# A nanobody at a proline loop of a glyoxalase-family protein

A proline, its ring rigid and nonpolar, sits in a loop between a short helix and the next stretch of the target, a glyoxalase/fosfomycin resistance/dioxygenase domain-containing protein from Bacillaceae. The binder is a nanobody. All structures and binding outcomes here are computed, with no affinity measurement behind them.

Target: MNILKVYTPVFIRNNQLEESIAFYEQLLGERSDLRFSYHEAGMEIATVSSILLVAGPEGSIAPVKEMKLALLVDSLNEWKEELVKKGATILSEPQEVPTGYNMFVRHPDGSLVEYIEWVNEKVAAINLIRDE

Starting nanobody: QVQLQESGGGLVQAGGSLRLSCAASGSSVRLGFLTWYRQAPGKQREWVATMFIGVLTGYASSVEGRFTLSRDNAKNTVYLQMNSLKPEDTAVYYCNLYSKGQDYWGQGTQVTVSS

Predicted starting complex, target first:
């Protein structure tokens, strides 16, 4: 049971996404490695190194704007069990997202954290469509 | 089939309170984004407040501190408690549920705040 990557979320409006990707690519010296639309929420998601850019309408962003971390993990179900034992609150059951599954967790310190499990085939499909 | 029913609108004096209800059938209010919008005559629809996954909330700056979302899971209903109402809050209020790729709207409930 492992944490595979730690993301710092950055919330912006949809029309800021291209500029923000370019800014973080230049700042961090890395190209964006994942980009997709989360159509259900009107959100667009991009990663640059450890930055998770979340662009969306104010109404989609506002409930999650206080999110402190997003953690890419190997198994949501194993982490869910462990987090409950450690005193965290599971705010949502694992739900399907374009990259695989996610859940929202309140850590004992009050932090809002997204836990993400990728499904390799889904992530590969996103990158293939993007490169076309 | 998902259906949404708003209720609780009416006429109220400035400084007063109303509680709007959005009752859902055919889907859980906990599975997505439940959002209140409002539209005054001659104006664009305006976002008011959102409840995500039944627990996370966000509010427009014009209503923050005055409006509060809550829910009753047994009734599959989300409430918008509106306090310290102002004439500029006068509008038709709509609830929207966005879940599993689908966008569902209620018919709206009129809120009128007299000065």
């Amino acid at each position: 049971m492992n944490i595979l990557k730690v993301y710092t979320p950055v919330f912006i409006r949809n029309n800021q996404l291209e500029e923000s990707i370019a800014f973080y690519e230049q700042l961090l010296g890395e190209r964006s490695d994942l980009r997709f639309s989360y159509h259900e929420a009107g959100m667009e998601i991009a990663t640059v190194s450890s930055i998770l850019l979340v662009a969306g309408p104010e109404g989609s962003i506002a409930p999650v704007k206080e999110m402190k971390l997003a953690l890419l993990v190997d198994s949501l179900n194993e982490w869910k069990e462990e987090l409950v034992k450690k005193g965290a609150t599971i705010l949502s059951e694992p739900q399907e997202v374009p990259t695989g599954y996610n859940m929202f967790v309140r850590h004992p310190d009050g932090s809002l954290v997204e836990y993400i499990e990728w499904v390799n085939e889904k992530v590969a499909a996103i990158n293939l469509i993007r490169d076309e | 089939q998902v259906q949404l029913q708003e209720s609780g609108g009416g006429l109220v004096q400035a400084g007063g309170s109303l509680r709007l209800s959005c009752a859902a059938s055919g889907s859980s209010v906990r599975l997505g984004f439940l959002t209140w919008y409002r539209q005054a005559p001659g104006k664009q629809r305006e976002w008011v407040a959102t409840m995500f996954i039944g627990v996370l909330t966000g509010y427009a700056s014009s209503v923050e501190g005055r409006f509060t979302l809550s829910r009753d899971n047994a009734k599959n209903t989300v409430y918008l408690q509106m306090n310290s109402l102002k004439p500029e809050d006068t509008a038709v209020y709509y609830c929207n549920l966005y879940s599993k790729g689908q966008d569902y709207w209620g018919q709206g409930t009129q809120v009128t705040v007299s000065s």

Numbering is sequential along each chain and follows no antibody scheme. Binder T50, F52 and L56 of CDR2 surround the proline, target P63. Binder F33 of CDR1 and Y98 of CDR3 meet the target helix spanning H39 to A41. Each step makes one substitution in the parent, the best binder so far.

## CDR2 between the target's loops and strands

The first step, F52P, replaces a ring that rests against target P63, V64 and F104. With the parent as the baseline, it sharply lowers predicted affinity. No reliable bound arrangement emerges, probably because proline cannot fill the same space and also constrains the backbone.

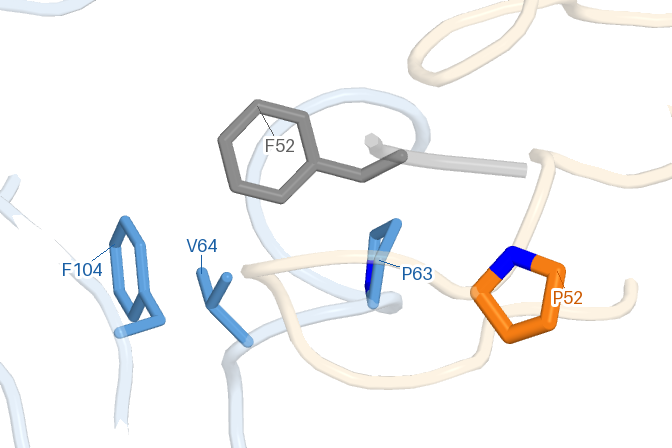
F52P laid onto the parent's pose beside target P63, V64 and F104, with the old side chain gray, the new one orange and target residues blue. In every panel, a dashed line is a polar contact in that particular model; the description keeps to bonds found in a majority of the models.

V55Y enlarges a residue that only grazes target L91. This form is predicted to grip the target less tightly. The tyrosine lies against L91, but binder Y98 loses its hydrogen bonds to the backbone of target H39 and E40, suggesting that the bulk shifts the binder's seating.

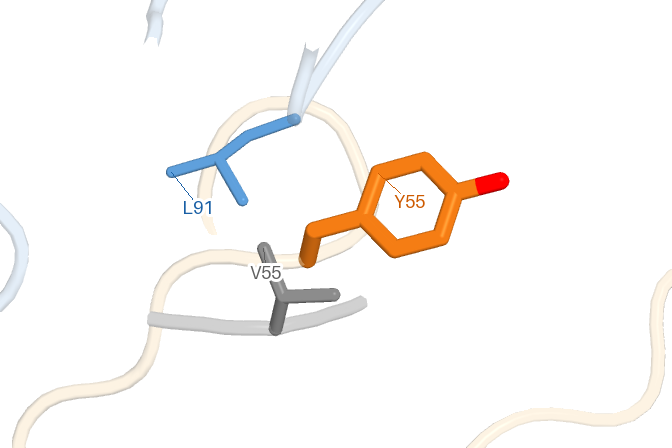
V55Y beside target L91.

I53P removes a side chain that contacts target L91 and F104. The target is expected to be bound about as well as by the parent, which stays. The proline meets target Q95 instead, and binder F33 and F52 pick up new neighbors, which may offset the lost contacts.

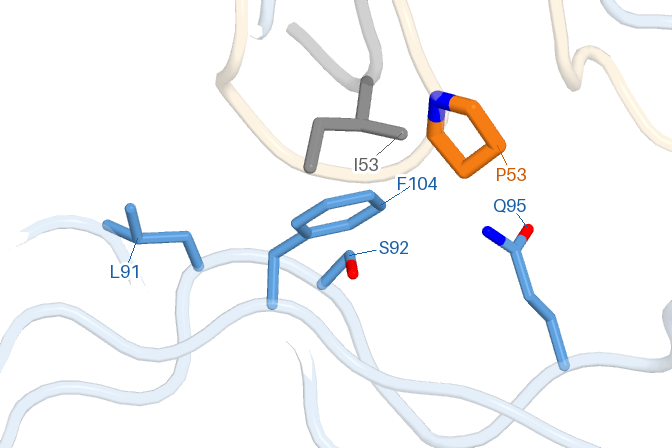
I53P with target L91, S92, Q95 and F104.

L56H alters the leucine lying against target P63 and L112. Compared with the parent, it produces far looser predicted binding. The complex is not modelled with confidence; a flat, polar ring is plausibly a poor match for these hydrocarbon neighbors.

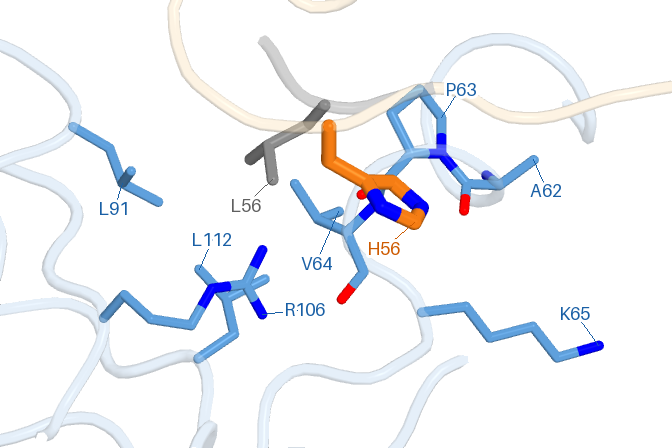
L56H laid onto the parent's pose, near target P63, V64, L91 and L112.

## Along the G59 to V64 stretch of the target

T50W replaces a threonine that touches target P63 and hydrogen-bonds to the backbone of target G59. Of the two, the better predicted binder is the parent, by a wide margin. The variant finds no dependable placement, and its indole is probably too large for a spot so near the target backbone.

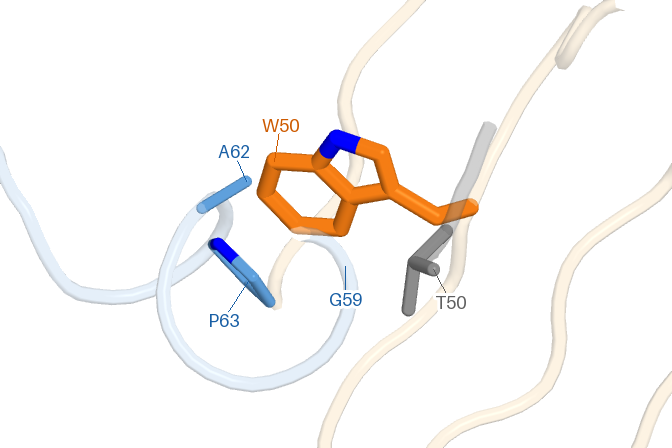
T50W with target G59, A62 and P63.

T57Y changes a residue at the fringe of target A62 and P63. It lowers predicted affinity relative to the parent. The tyrosine remains just as peripheral, while binder Y98 loses its hydrogen bond to target E40, so the ring seems to add bulk without useful contact.

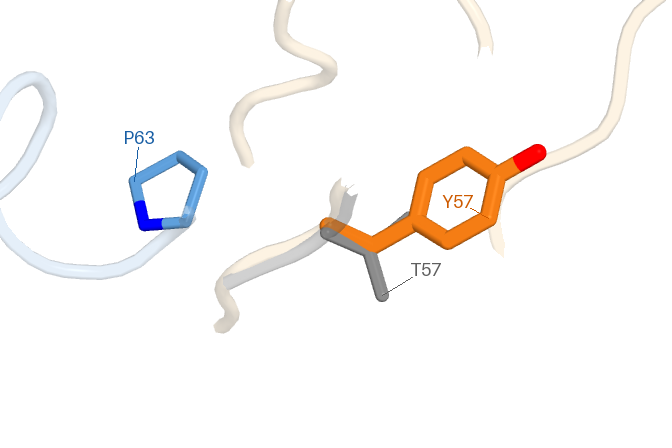
T57Y near target P63.

F52W enlarges the ring against target P63, V64 and F104. This form is modelled to grip about as tightly as the parent and is not kept. Tryptophan retains those neighbors and reaches target Y38, A41 and M43, although binder Y98 loses its hydrogen bond to E40. Taken with F52P, this suggests that the position needs a sizable nonpolar surface but gains little beyond phenylalanine.

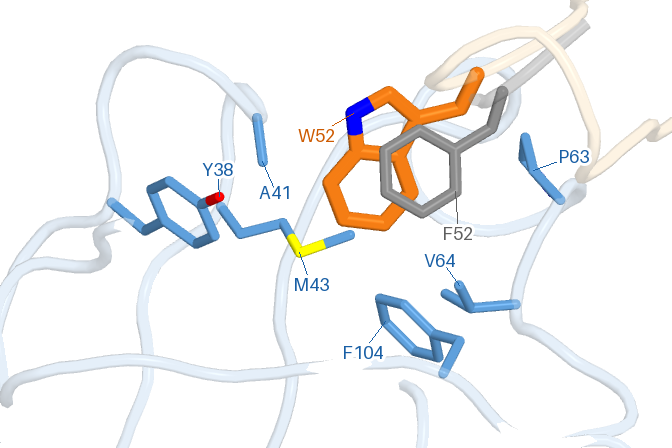
F52W among target Y38, A41, M43, P63, V64 and F104.

G58L adds a side chain where the binder's glycine just brushes target A62 and P63. The target is predicted to be bound far worse than by the parent. No trustworthy complex results, perhaps because the glycine's sparse contacts conceal a gap too narrow for leucine.

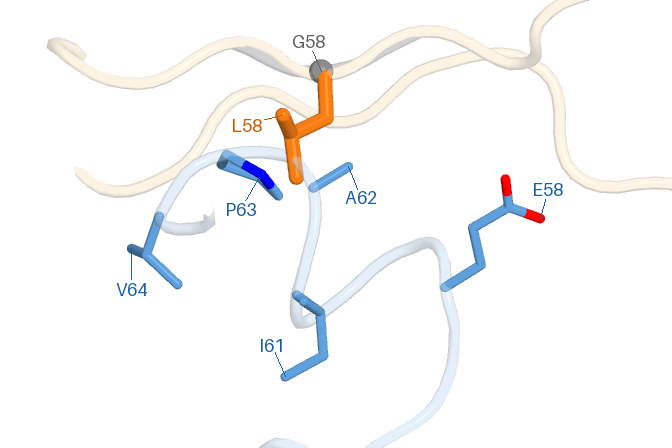
G58L laid onto the parent's pose, beside target A62, P63 and V64.

## The patch between target P63 and L112

L56R puts a charge in place of the leucine touching target P63 and L112. It produces much looser computed binding than the parent. The binder's position becomes uncertain. Arginine is long and costly to bury, and nearby target K65 and R106 may repel it.

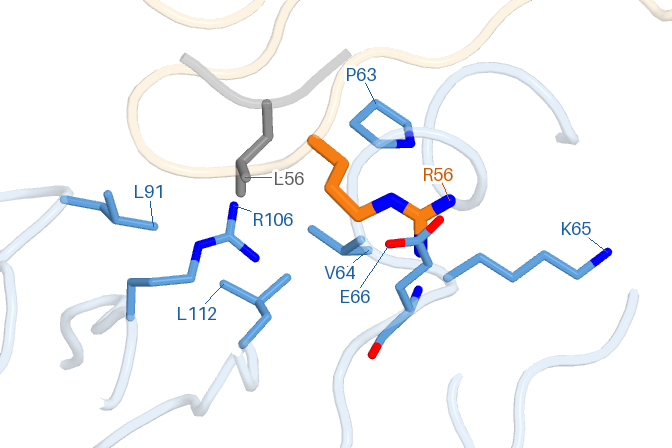
L56R laid onto the parent's pose, near target P63, K65, R106 and L112.

L56M exchanges the same leucine for an unbranched nonpolar chain. Between parent and variant, the predictions strongly favor the parent. Methionine keeps P63 and L112 and adds target V64 and F104, so the contacts do not explain the loss. Since histidine and arginine also fare badly, leucine's compact, branched shape may matter as much as its hydrophobicity.

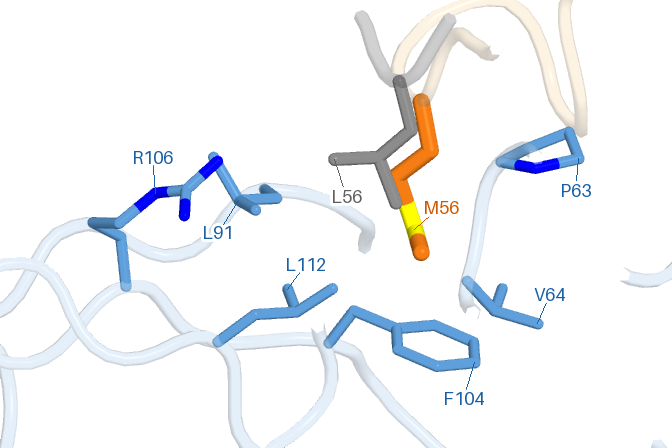
L56M among target P63, V64, F104 and L112.

## The target's two helical edges

F33L trims the CDR1 ring that lies against target A41 and S60. Against the parent, it raises predicted affinity, and the variant becomes the new parent. Leucine keeps both neighbors, binder F52 gains target A41, and binder Y98 moves toward target G42, giving up its hydrogen bonds to H39 and E40. A subtle reseating may be responsible, and those bonds appear dispensable.

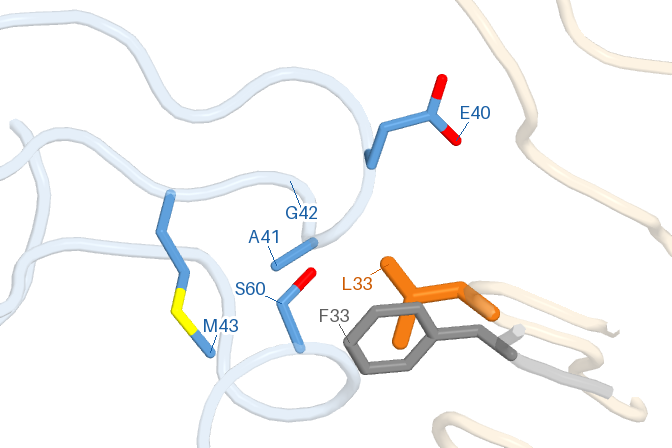
F33L with target E40, A41, G42, M43 and S60.

G58V, made on this new parent, places a branched side chain at the glycine skimming target A62 and P63. This form is predicted to grip far less tightly. It has no convincing bound arrangement, suggesting that even a side chain smaller than leucine crowds the target.

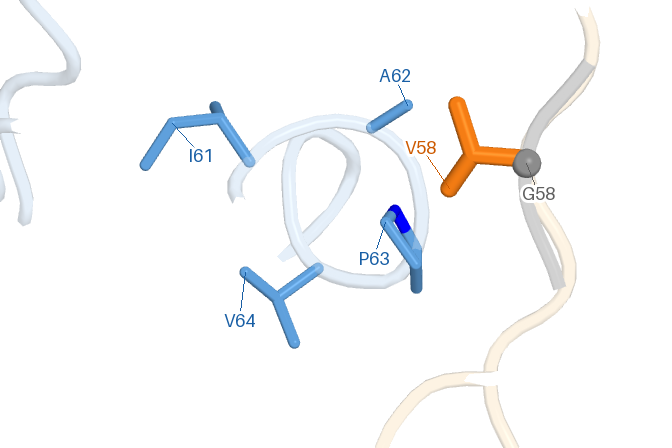
G58V laid onto the parent's pose, beside target I61, A62, P63 and V64.

G58Q offers a flexible, polar side chain at that same glycine by A62 and P63. The target is expected to be bound much worse than by the parent. Again the placement is unreliable. Polar and nonpolar replacements fare alike, which points to a lack of room or a backbone shape that needs glycine.

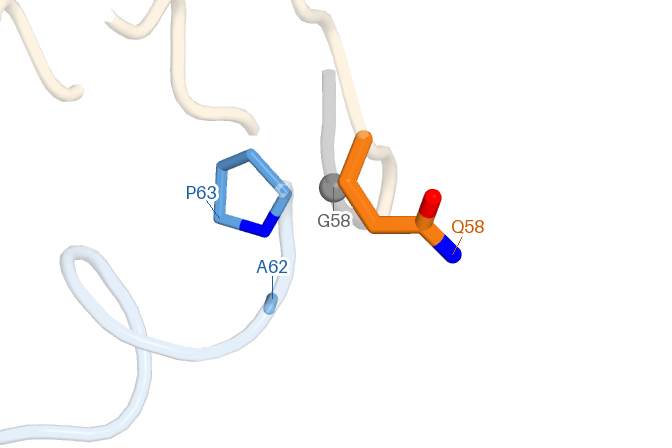
G58Q beside target A62 and P63.

## CDR3, CDR1 and CDR2 across the site

K100R changes a CDR3 lysine that makes only glancing contact with target E40. It produces roughly equivalent predicted binding, so the parent stays. The arginine hydrogen-bonds to E40 through its backbone, while binder L33 loses target S60. The charge is unchanged and the new bond does not use the side chain, which may explain the lack of gain.

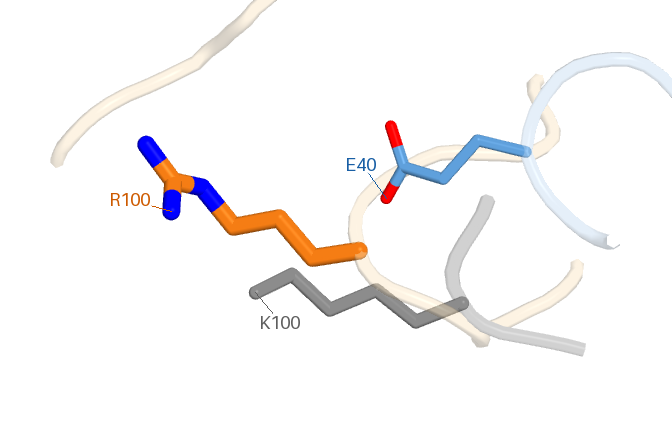
K100R beside target E40.

L33Y returns a ring to the position touching target A41 and S60. Neither form is the clearly better predicted binder, and leucine is retained. Tyrosine keeps both contacts and binder Y98 regains its hydrogen bond to target H39, while binder F52 loses A41. Because tyrosine matches leucine, smaller size alone cannot explain leucine's advantage over phenylalanine.

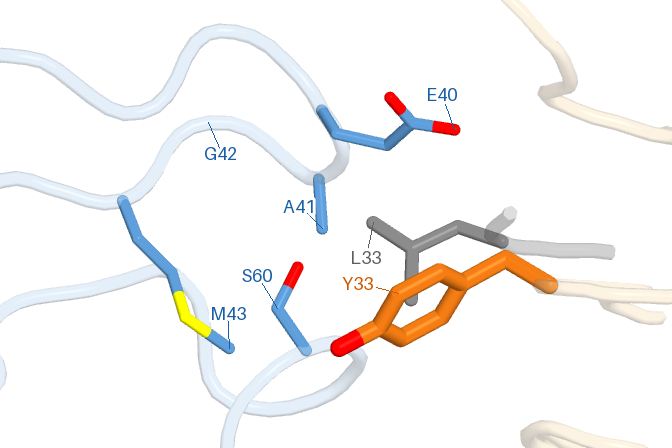
L33Y with target E40, A41, G42, M43 and S60.

T50M replaces the threonine that hydrogen-bonds to target G59 and nestles against G59 and P63. With the parent as the baseline, predicted affinity falls steeply. No credible complex is obtained. Like tryptophan, methionine is larger and lacks the hydroxyl, so crowding, loss of the bond or both could be the cause.

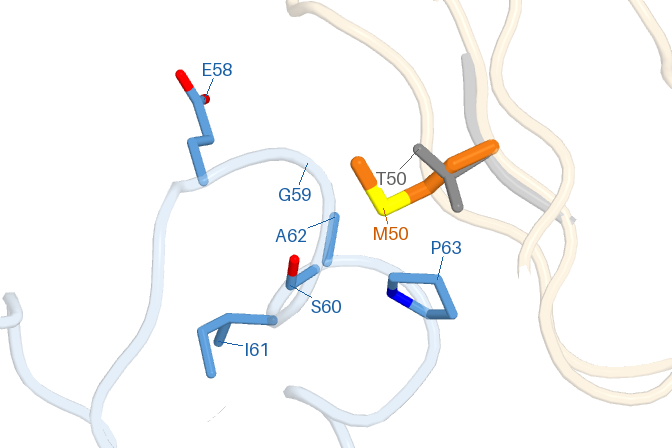
T50M laid onto the parent's pose, beside target G59, S60, A62 and P63.

Y98L shortens the CDR3 side chain that now leans on target H39 and G42. This form is predicted to grip the target more tightly and is kept. Leucine rests against target E40 instead. With tyrosine's hydrogen bonds already gone in the parent, a compact nonpolar group may fit the helix better, though the contacts alone do not establish why.

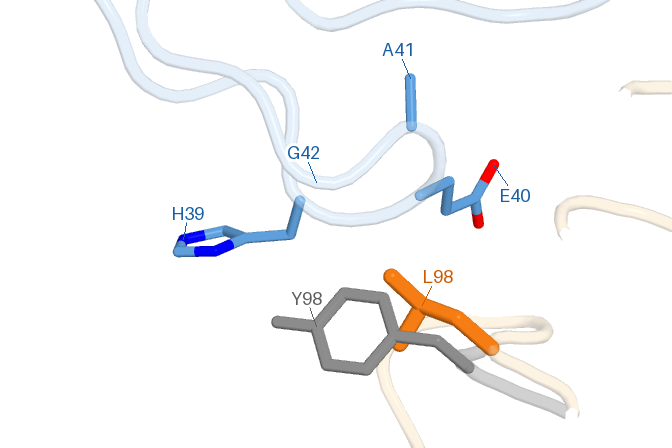
Y98L with target H39, E40, A41 and G42.

## What the target wants from a binder

The best design is F33L+Y98L, with a confidently modelled interface and predicted binding far better than that of the starting nanobody.

Final nanobody: QVQLQESGGGLVQAGGSLRLSCAASGSSVRLGLLTWYRQAPGKQREWVATMFIGVLTGYASSVEGRFTLSRDNAKNTVYLQMNSLKPEDTAVYYCNLLSKGQDYWGQGTQVTVSS

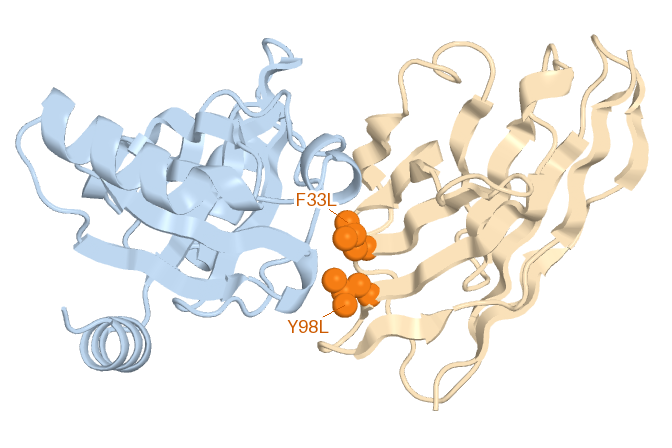
The final complex, with the target pale blue, the binder pale orange and the side chains changed by F33L+Y98L as orange spheres.

The predictions favor a closely fitted CDR2 around target P63. Binder position 50 suits threonine, small and able to hydrogen-bond to the G59 backbone. Binder position 52 suits phenylalanine or tryptophan against P63, V64 and F104, position 56 suits leucine against P63, F104 and L112, and position 58 suits glycine. Framework W47, never varied, lies against target E58, G59 and A62.

There is more freedom at the target's H39 to A41 helix. The predictions favor leucine or tyrosine at binder position 33, against A41, and leucine at 98, against E40, with no apparent need for hydrogen bonds from position 98. Proline at binder position 53 and arginine at 100 are tolerated without gain.

The substitutions to avoid, on these predictions, are larger residues at binder positions 50 and 58, proline at 52, tyrosine at 55 or 57, and histidine, arginine or even methionine at 56. Fit appears to count for more here than added contact.